# Fitting a nanobody to the strands and loops of a lectin domain

This site asked a binder to solve two chemical problems at once: cover a stretch of β-sheet rich in leucine, methionine and tyrosine, and accommodate the aspartates, asparagines and arginine beside it. The target was a glycosyl hydrolase family 59 C-terminal lectin domain-containing protein, possibly just one domain of it.

Target sequence: MLVTCDVFMENVKSGGVFVAARVDKGGQLVRSATGVFFWVFANGSYKVTNDLAGQLVLAEGLSGTRPFDWHNLSLYVKGQSAYGMLDGRQLWNVTGVSSPKNGWAAIGTYSFELAQFDNFNVLAE

Starting nanobody: QVQLVETGGGLVQPGGSLRLSCTASGFTISDYMMTWYRQAPGKQRELVAVIFDDGGYTNYTDSVRGRFTISRDNTKNMVYLQMNSLKPEDTAVYYCNVGALRSWGQGTQVTVSS

In silico complex, binder last:
């Protein structure tokens, strides 16, 4: 599964956005959702988590993402492997992903982010 | 200066074929996932195909799967879209892209008409 989206953060202090794959819950139960979540933040960092709440961090580091600029986030998951691309270039990879084998793709925001999303696409396999 | 130039569009009959080319300059495509998009008049731009930096993964939107083939030549800094069994609904301007939609070329017009 490939999940890709263009993102534009507007919160210069604490803004963040994510793309996600293999998300197991939505609606009223979304706070306990698991899946592969690729986050980027206005402070120029990224995080990869196994859950929406951010309690299990799979990877983190510097992304160079900026507010008031468009970035492409792309997330590829296959088997127990996942990797993320920022503006087409690989930013991280992880193995041993134990998320649900199937689930939704998702996009969303961190905290009080005011974000724009464009070109959201999900490609199976 | 990042620049992407699409060529190879034209007028073709239904069932025909075209090969689009994308020449990149100002960066080396070898480290980048590359994407083709298209935009028909009055419609939003849509993803057509993606190819990973090493060519080890390709994927397509459902409407073109089995008819279109994306490829790359990293030594020539080029990406291609082979379009077979063309249909009138494939009529659009086709764009090659890297990253967010900030690095657009002018695109190349494909028109499928009898």

Nothing was measured in a lab; all structures and outcomes were computed predictions. Numbering runs sequentially along each chain rather than following an antibody scheme.

At the start, the nanobody's CDR1 lay against target Gly88 and Arg89, CDR2 covered Leu2, Tyr76, Met85 and Leu123, and CDR3 met Asp6 and the segment from Asp69 to Asn72. Each design mutated the parent sequence, the best nanobody up to that point.

## Design 1

Tyrosine in place of Phe52 (CDR2) and arginine in place of Ala100 (CDR3) looked like a large downgrade in silico. Phe52 had rested on target Leu2, Tyr76, Tyr83 and Met85, and Ala100 against Asp6, Trp70, His71 and Asn72. The variant could not be placed reliably, so neither mutation could be singled out.

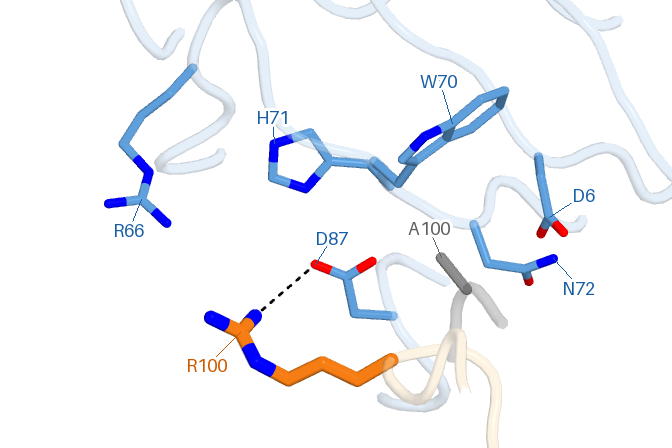
Arginine (orange) in place of Ala100 (gray), with target residues including Asp6, Trp70 and Asn72 in blue. In every panel, a dashed line is a polar contact in that particular model; some don't hold up in repeat predictions, and the text doesn't count them.

## Design 2

With tyrosine in place of Asp31 (CDR1) and, in CDR3, isoleucine in place of Gly99, phenylalanine in place of Leu101 and methionine in place of Arg102, the nanobody was predicted to associate far less readily. Again no trustworthy arrangement emerged. The mutations removed salt bridges from Asp31 to target Arg89 and from Arg102 to target Asp69, although the added bulk could also have been responsible.

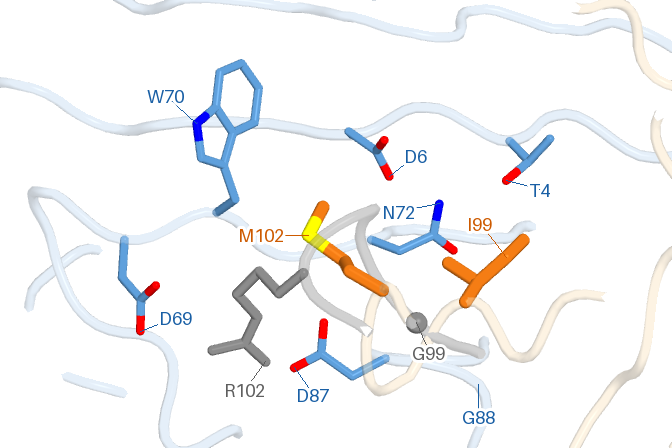
Methionine in place of Arg102 and isoleucine in place of Gly99, near target Asp6, Asp69, Trp70 and Asn72.

## Design 3

With threonine in place of Tyr32 in CDR1, predicted binding was better. The tyrosine had touched target Gly88 and Arg89. Threonine kept only Arg89, and the neighbouring binder Asp31 now leaned on that arginine too. A smaller side chain may have let the two loops settle together. This became the parent sequence.

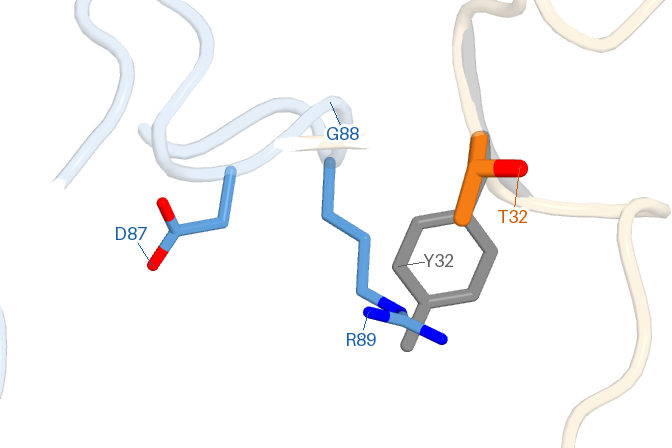
Threonine in place of Tyr32, beside target Asp87, Gly88 and Arg89.

## Design 4

With tyrosine in place of Phe52 and asparagine in place of Asp53, both in CDR2, modelled engagement waned. Tyr52 kept target Tyr76 and Met85 but lost Leu2, while position 53 had no lasting contact in either form. Suspicion therefore fell on the added hydroxyl, plausibly awkward on a greasy surface, though it was not tested alone.

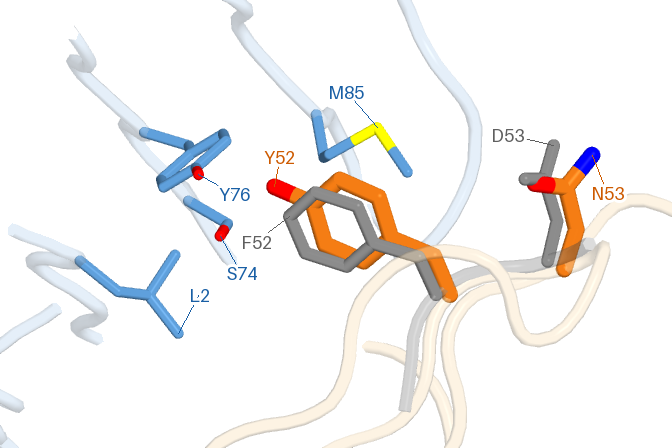
Tyrosine in place of Phe52 and asparagine in place of Asp53, with target Leu2, Ser74, Tyr76 and Met85.

## Design 5

For phenylalanine in place of Asn59 (CDR2), together with alanine in place of Gly99, proline in place of Ala100 and valine in place of Leu101 (CDR3), predicted binding was higher. Asn59 had touched target Leu123 and hydrogen-bonded to the Ala124 backbone. The ring spread across Leu2, Tyr76, Leu123, Ala124 and Glu125, while binder Tyr60 supplied a main-chain bond to Ala124.

In CDR3, Ala99 settled against target Asn72, Pro100 added Asp87 to the alanine's contacts, and the Val101 backbone bonded to Asp6. Replacing glycine and introducing proline may also have stiffened the loop. All four mutations were carried forward, their separate contributions unresolved.

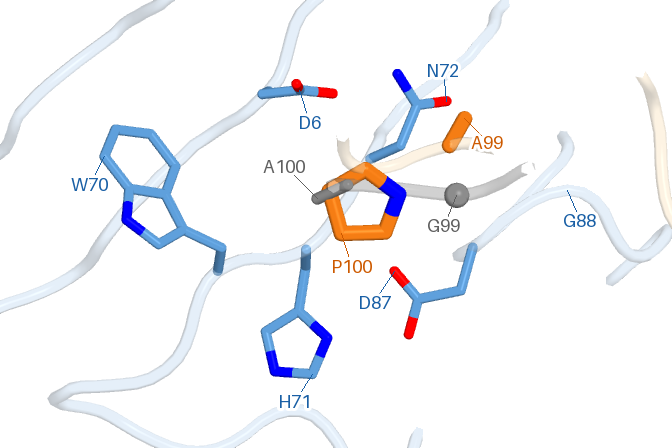
Proline in place of Ala100 and alanine in place of Gly99, with target Asp6, Trp70, His71, Asn72 and Asp87.

## Design 6

Histidine in place of Asp31 (CDR1) and glycine in place of Asp53 (CDR2) looked like an upgrade in the modelling. Position 31 stayed against target Arg89 but traded its salt bridge for a backbone-to-backbone hydrogen bond, so that charge pair was evidently dispensable. Gly53 made no contact of its own, though it may have relaxed CDR2, since binder Phe52 gained target Ser74 and Gly88. Both mutations entered the parent sequence.

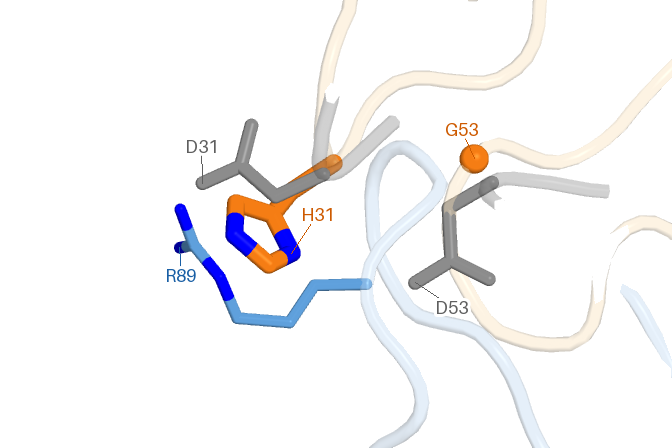
Histidine in place of Asp31 and glycine in place of Asp53, with target Arg89.

## Design 7

The variant with tryptophan in place of Phe52 and valine in place of Pro100 was predicted to associate far less readily. The indole reached further over the target's sheet, adding Leu75, Tyr76, Tyr83 and Gly84 while losing Gly88. Valine kept target Trp70 and His71 but gave up Asp6 and Asn72. Either an oversized ring or a less snug CDR3 could explain the result.

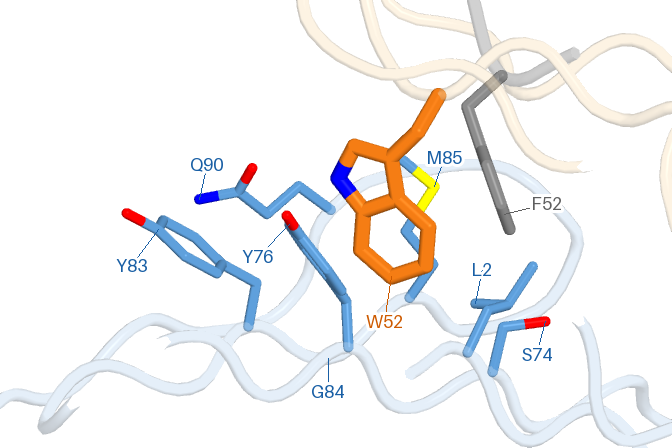
Tryptophan in place of Phe52, among target Leu2, Ser74, Tyr76, Tyr83 and Met85.

## Design 8

With asparagine in place of Phe59, restoring the starting residue, computed binding was worse. Of the ring's broad footprint on the target, only Leu123 remained, and binder Tyr60 and Arg65 both let go of target Ala124. This lone reversion showed that the phenylalanine mattered in its own right, probably by covering nonpolar surface and steadying the adjacent backbone pairing.

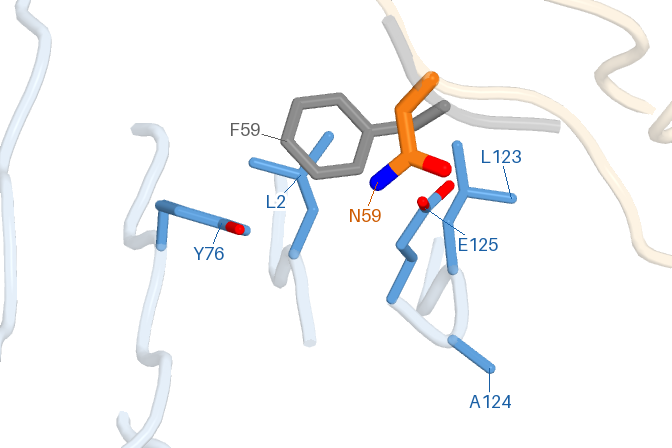
Asparagine in place of Phe59, with target Leu2, Tyr76, Leu123, Ala124 and Glu125.

## Design 9

With lysine in place of Asp54 and arginine in place of Tyr57, both in CDR2, predicted engagement stayed about the same. Asp54 had touched target Arg89 and bonded to the Gln90 backbone; lysine did neither. Arg57 kept target Tyr76 but lost Met85. Unless the changes offset each other, those lost contacts contributed little. The parent sequence was retained.

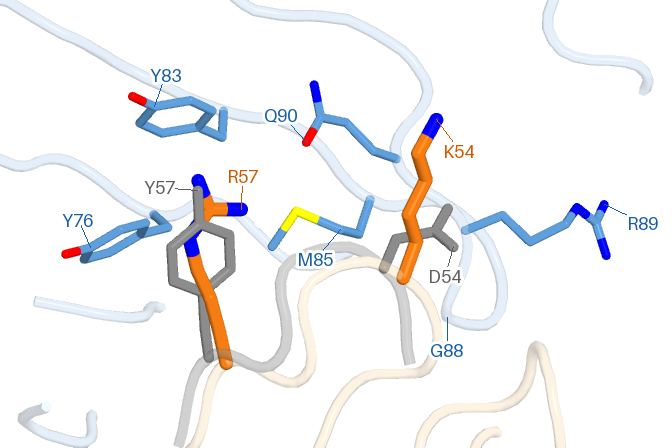
Arginine in place of Tyr57 and lysine in place of Asp54, near target Tyr76, Met85, Arg89 and Gln90.

## Design 10

For phenylalanine in place of Tyr57 and isoleucine in place of Arg102, modelled binding was lower. Phe57 stayed on target Tyr76 and exchanged Met85 for Tyr83. Isoleucine could replace neither the arginine's salt bridge to target Asp69 nor its hydrogen bond to the Trp70 backbone. Since position 57 had just accepted a more drastic change, losing Arg102 was the likelier cause.

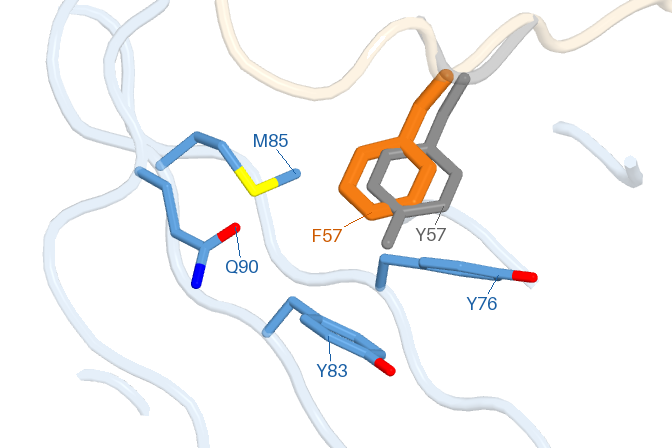
Phenylalanine in place of Tyr57, with target Tyr76, Tyr83, Met85 and Gln90.

## Design 11

Threonine in place of Val50, tyrosine in place of Phe52, leucine in place of Phe59 and asparagine in place of Pro100 looked like a major downgrade computationally. In CDR2, position 50 moved from target Leu123 to Leu2, Tyr52 again missed Leu2, and Leu59 lost Ala124. In CDR3, Asn100 formed hydrogen bonds to target Trp70 and Asp87 but left Asp6 and Asn72. The new polar bonds apparently could not repay the combined loss of fit.

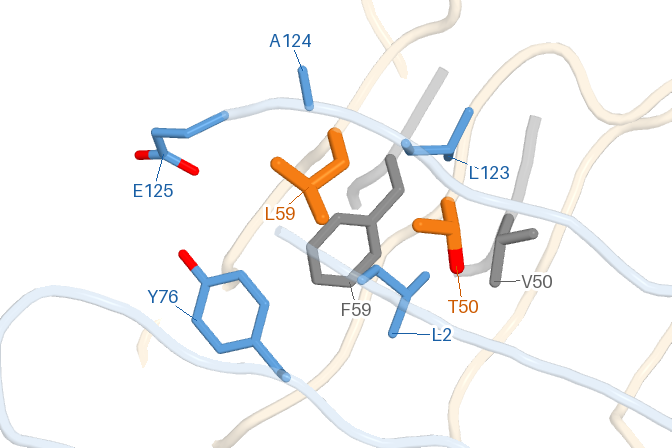
Leucine in place of Phe59 and threonine in place of Val50, with target Leu2, Tyr76, Leu123 and Ala124.

## Design 12

With isoleucine in place of Phe59, the nanobody was expected to associate less readily. Isoleucine still covered target Leu2, Tyr76 and Leu123 but fell short of Ala124 and Glu125, and binder Val50 slipped off Leu123. Hydrophobicity alone seemed insufficient here; the reach and flat face of the ring probably counted too.

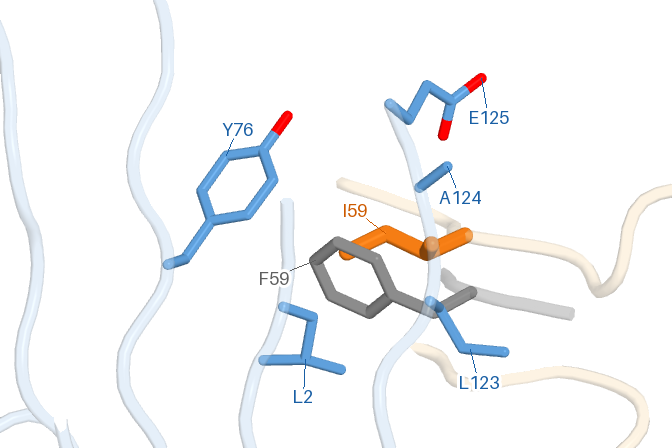
Isoleucine in place of Phe59, beside target Leu2, Tyr76, Leu123, Ala124 and Glu125.

## Design 13

With asparagine in place of His31, Phe52 and Phe59, and arginine in place of Pro100, predicted binding was worse. The nanobody shifted on the target. Asn31 only grazed the loop around target Arg89, Asn52 exchanged nonpolar contacts for a hydrogen bond to Tyr76, and Asn59 retreated to Leu123 and the Ala124 backbone. Arg100 ended up near the like charge of target Arg89. The contacts did not explain why so much disruption cost less than some gentler changes.

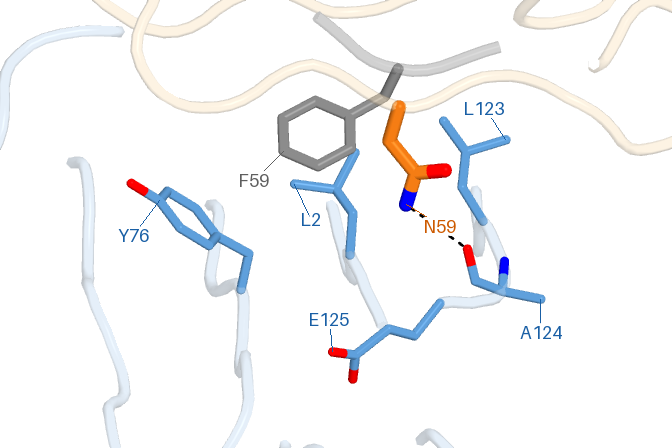
Asparagine in place of Phe59, with target Leu2, Tyr76, Leu123 and Ala124.

## Design 14

With glutamate in place of Phe52, phenylalanine in place of Tyr57, tyrosine in place of Ala99 and leucine in place of Val101, computed engagement waned sharply. Glu52 retained only target Met85, and Phe57 again swapped Met85 for Tyr83. Tyr99 added target Asp87, but position 101 lost its backbone bond to Asp6. A carboxylate on nonpolar surface and a crowded CDR3 were both plausible culprits.

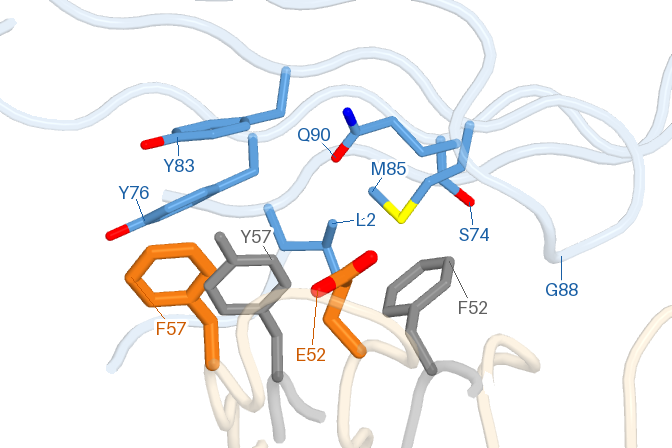
Glutamate in place of Phe52 and phenylalanine in place of Tyr57, with target Leu2, Tyr76, Tyr83 and Met85.

## Design 15

For aspartate in place of Pro100, predicted binding was much lower. Proline had nestled against target Asp6, Trp70, His71 and Asn72; aspartate held none of them, and the nanobody changed position. With target Asp6 and Asp87 close by, charge repulsion was a reasonable explanation, perhaps compounded by losing proline's constraint on the loop.

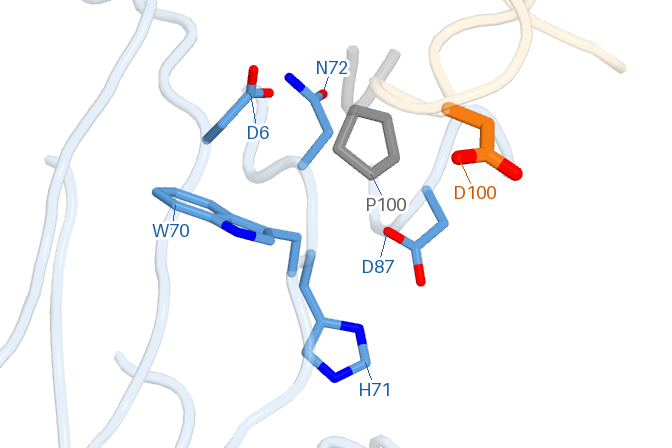
Aspartate in place of Pro100, near target Asp6, Trp70, His71, Asn72 and Asp87.

## Design 16

Serine in place of His31, tyrosine in place of Thr32, isoleucine in place of Val50 and methionine in place of Tyr57 looked like a steep downgrade in silico. Ser31 lost the main-chain bond to target Arg89, which Tyr32 now touched. Ile50 stayed on target Leu123, Met57 kept only Tyr76, and binder Phe52 lost Ser74 and Gly88. Undoing the threonine of design 3 may have contributed, but no single cause was isolated.

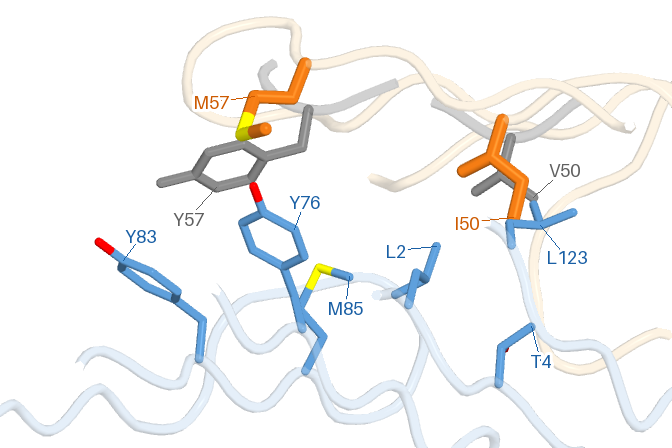
Methionine in place of Tyr57 and isoleucine in place of Val50, with target Leu2, Tyr76, Met85 and Leu123.

## Design 17

The variant with phenylalanine in place of Val50, tryptophan in place of Asp54, isoleucine in place of Tyr57 and arginine in place of Ala99 was predicted to associate far less readily. Yet Phe50 added target Leu2, Thr4 and Asn121, Trp54 reached Met85, and Arg99 made a salt bridge to Asp6 and hydrogen bonds to Asn119 and Asn121. Meanwhile Ile57 only brushed target Tyr76, and binder Tyr60 lost its bond to Ala124. These contacts did not readily account for so large a drop.

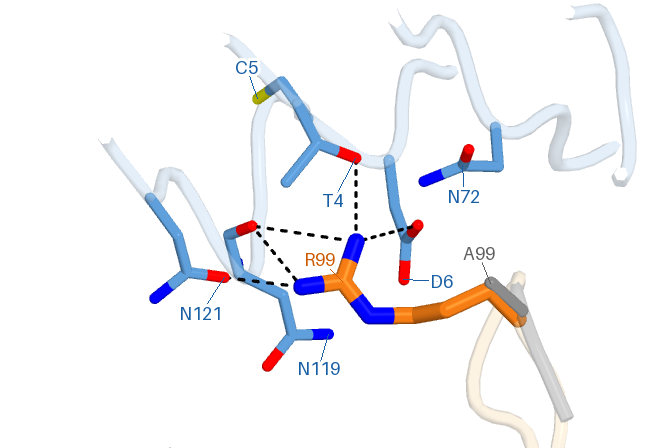
Arginine in place of Ala99, with target Thr4, Asp6, Asn72, Asn119 and Asn121.

## What this target wants from a binder

The best nanobody was design 6, which combined His31, Thr32, Gly53, Phe59, Ala99, Pro100 and Val101. It was predicted to bind far better than the starting sequence, with a confidently modelled interface.

Final sequence: QVQLVETGGGLVQPGGSLRLSCTASGFTISHTMMTWYRQAPGKQRELVAVIFGDGGYTFYTDSVRGRFTISRDNTKNMVYLQMNSLKPEDTAVYYCNVAPVRSWGQGTQVTVSS

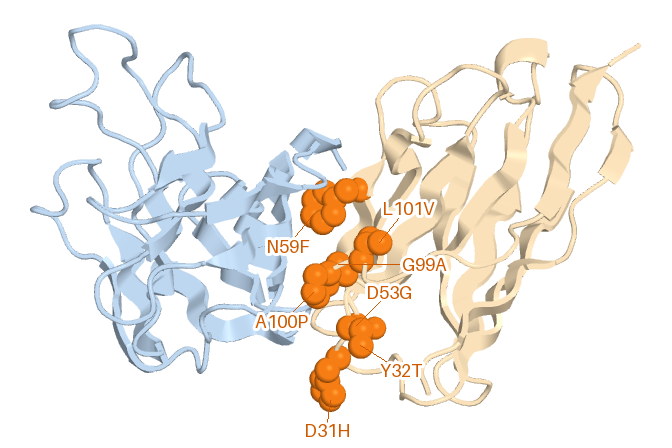
The final complex, with the target pale blue, the nanobody pale orange and side chains that differ from the start as orange spheres.

On the target's sheet, the predictions favored phenylalanine at binder position 59, spanning Leu2, Tyr76 and Leu123 through Glu125, where both asparagine and isoleucine fell short. They also favored keeping Phe52 over target Leu2 and Met85, although its replacements were never tested alone. Binder Leu47 and Val50 completed the cover of Leu123, and Tyr60 paired with the target backbone.

At the polar end, they favored a compact CDR3 of Ala99, Pro100 and Val101 against target Asp6 and Asn72, followed by Arg102 to meet Asp69 and the Trp70 backbone. Near target Arg89, threonine was preferred to tyrosine at binder position 32, and His31 provided a main-chain bond. Binder positions 54 and 57 looked more forgiving.

The clearest thing to avoid was aspartate at position 100. Designs with polar or larger residues at 52, or bulky ones at 99, also lost ground, though always alongside other mutations. Throughout, the predictions seemed to reward close fit more than additional contacts.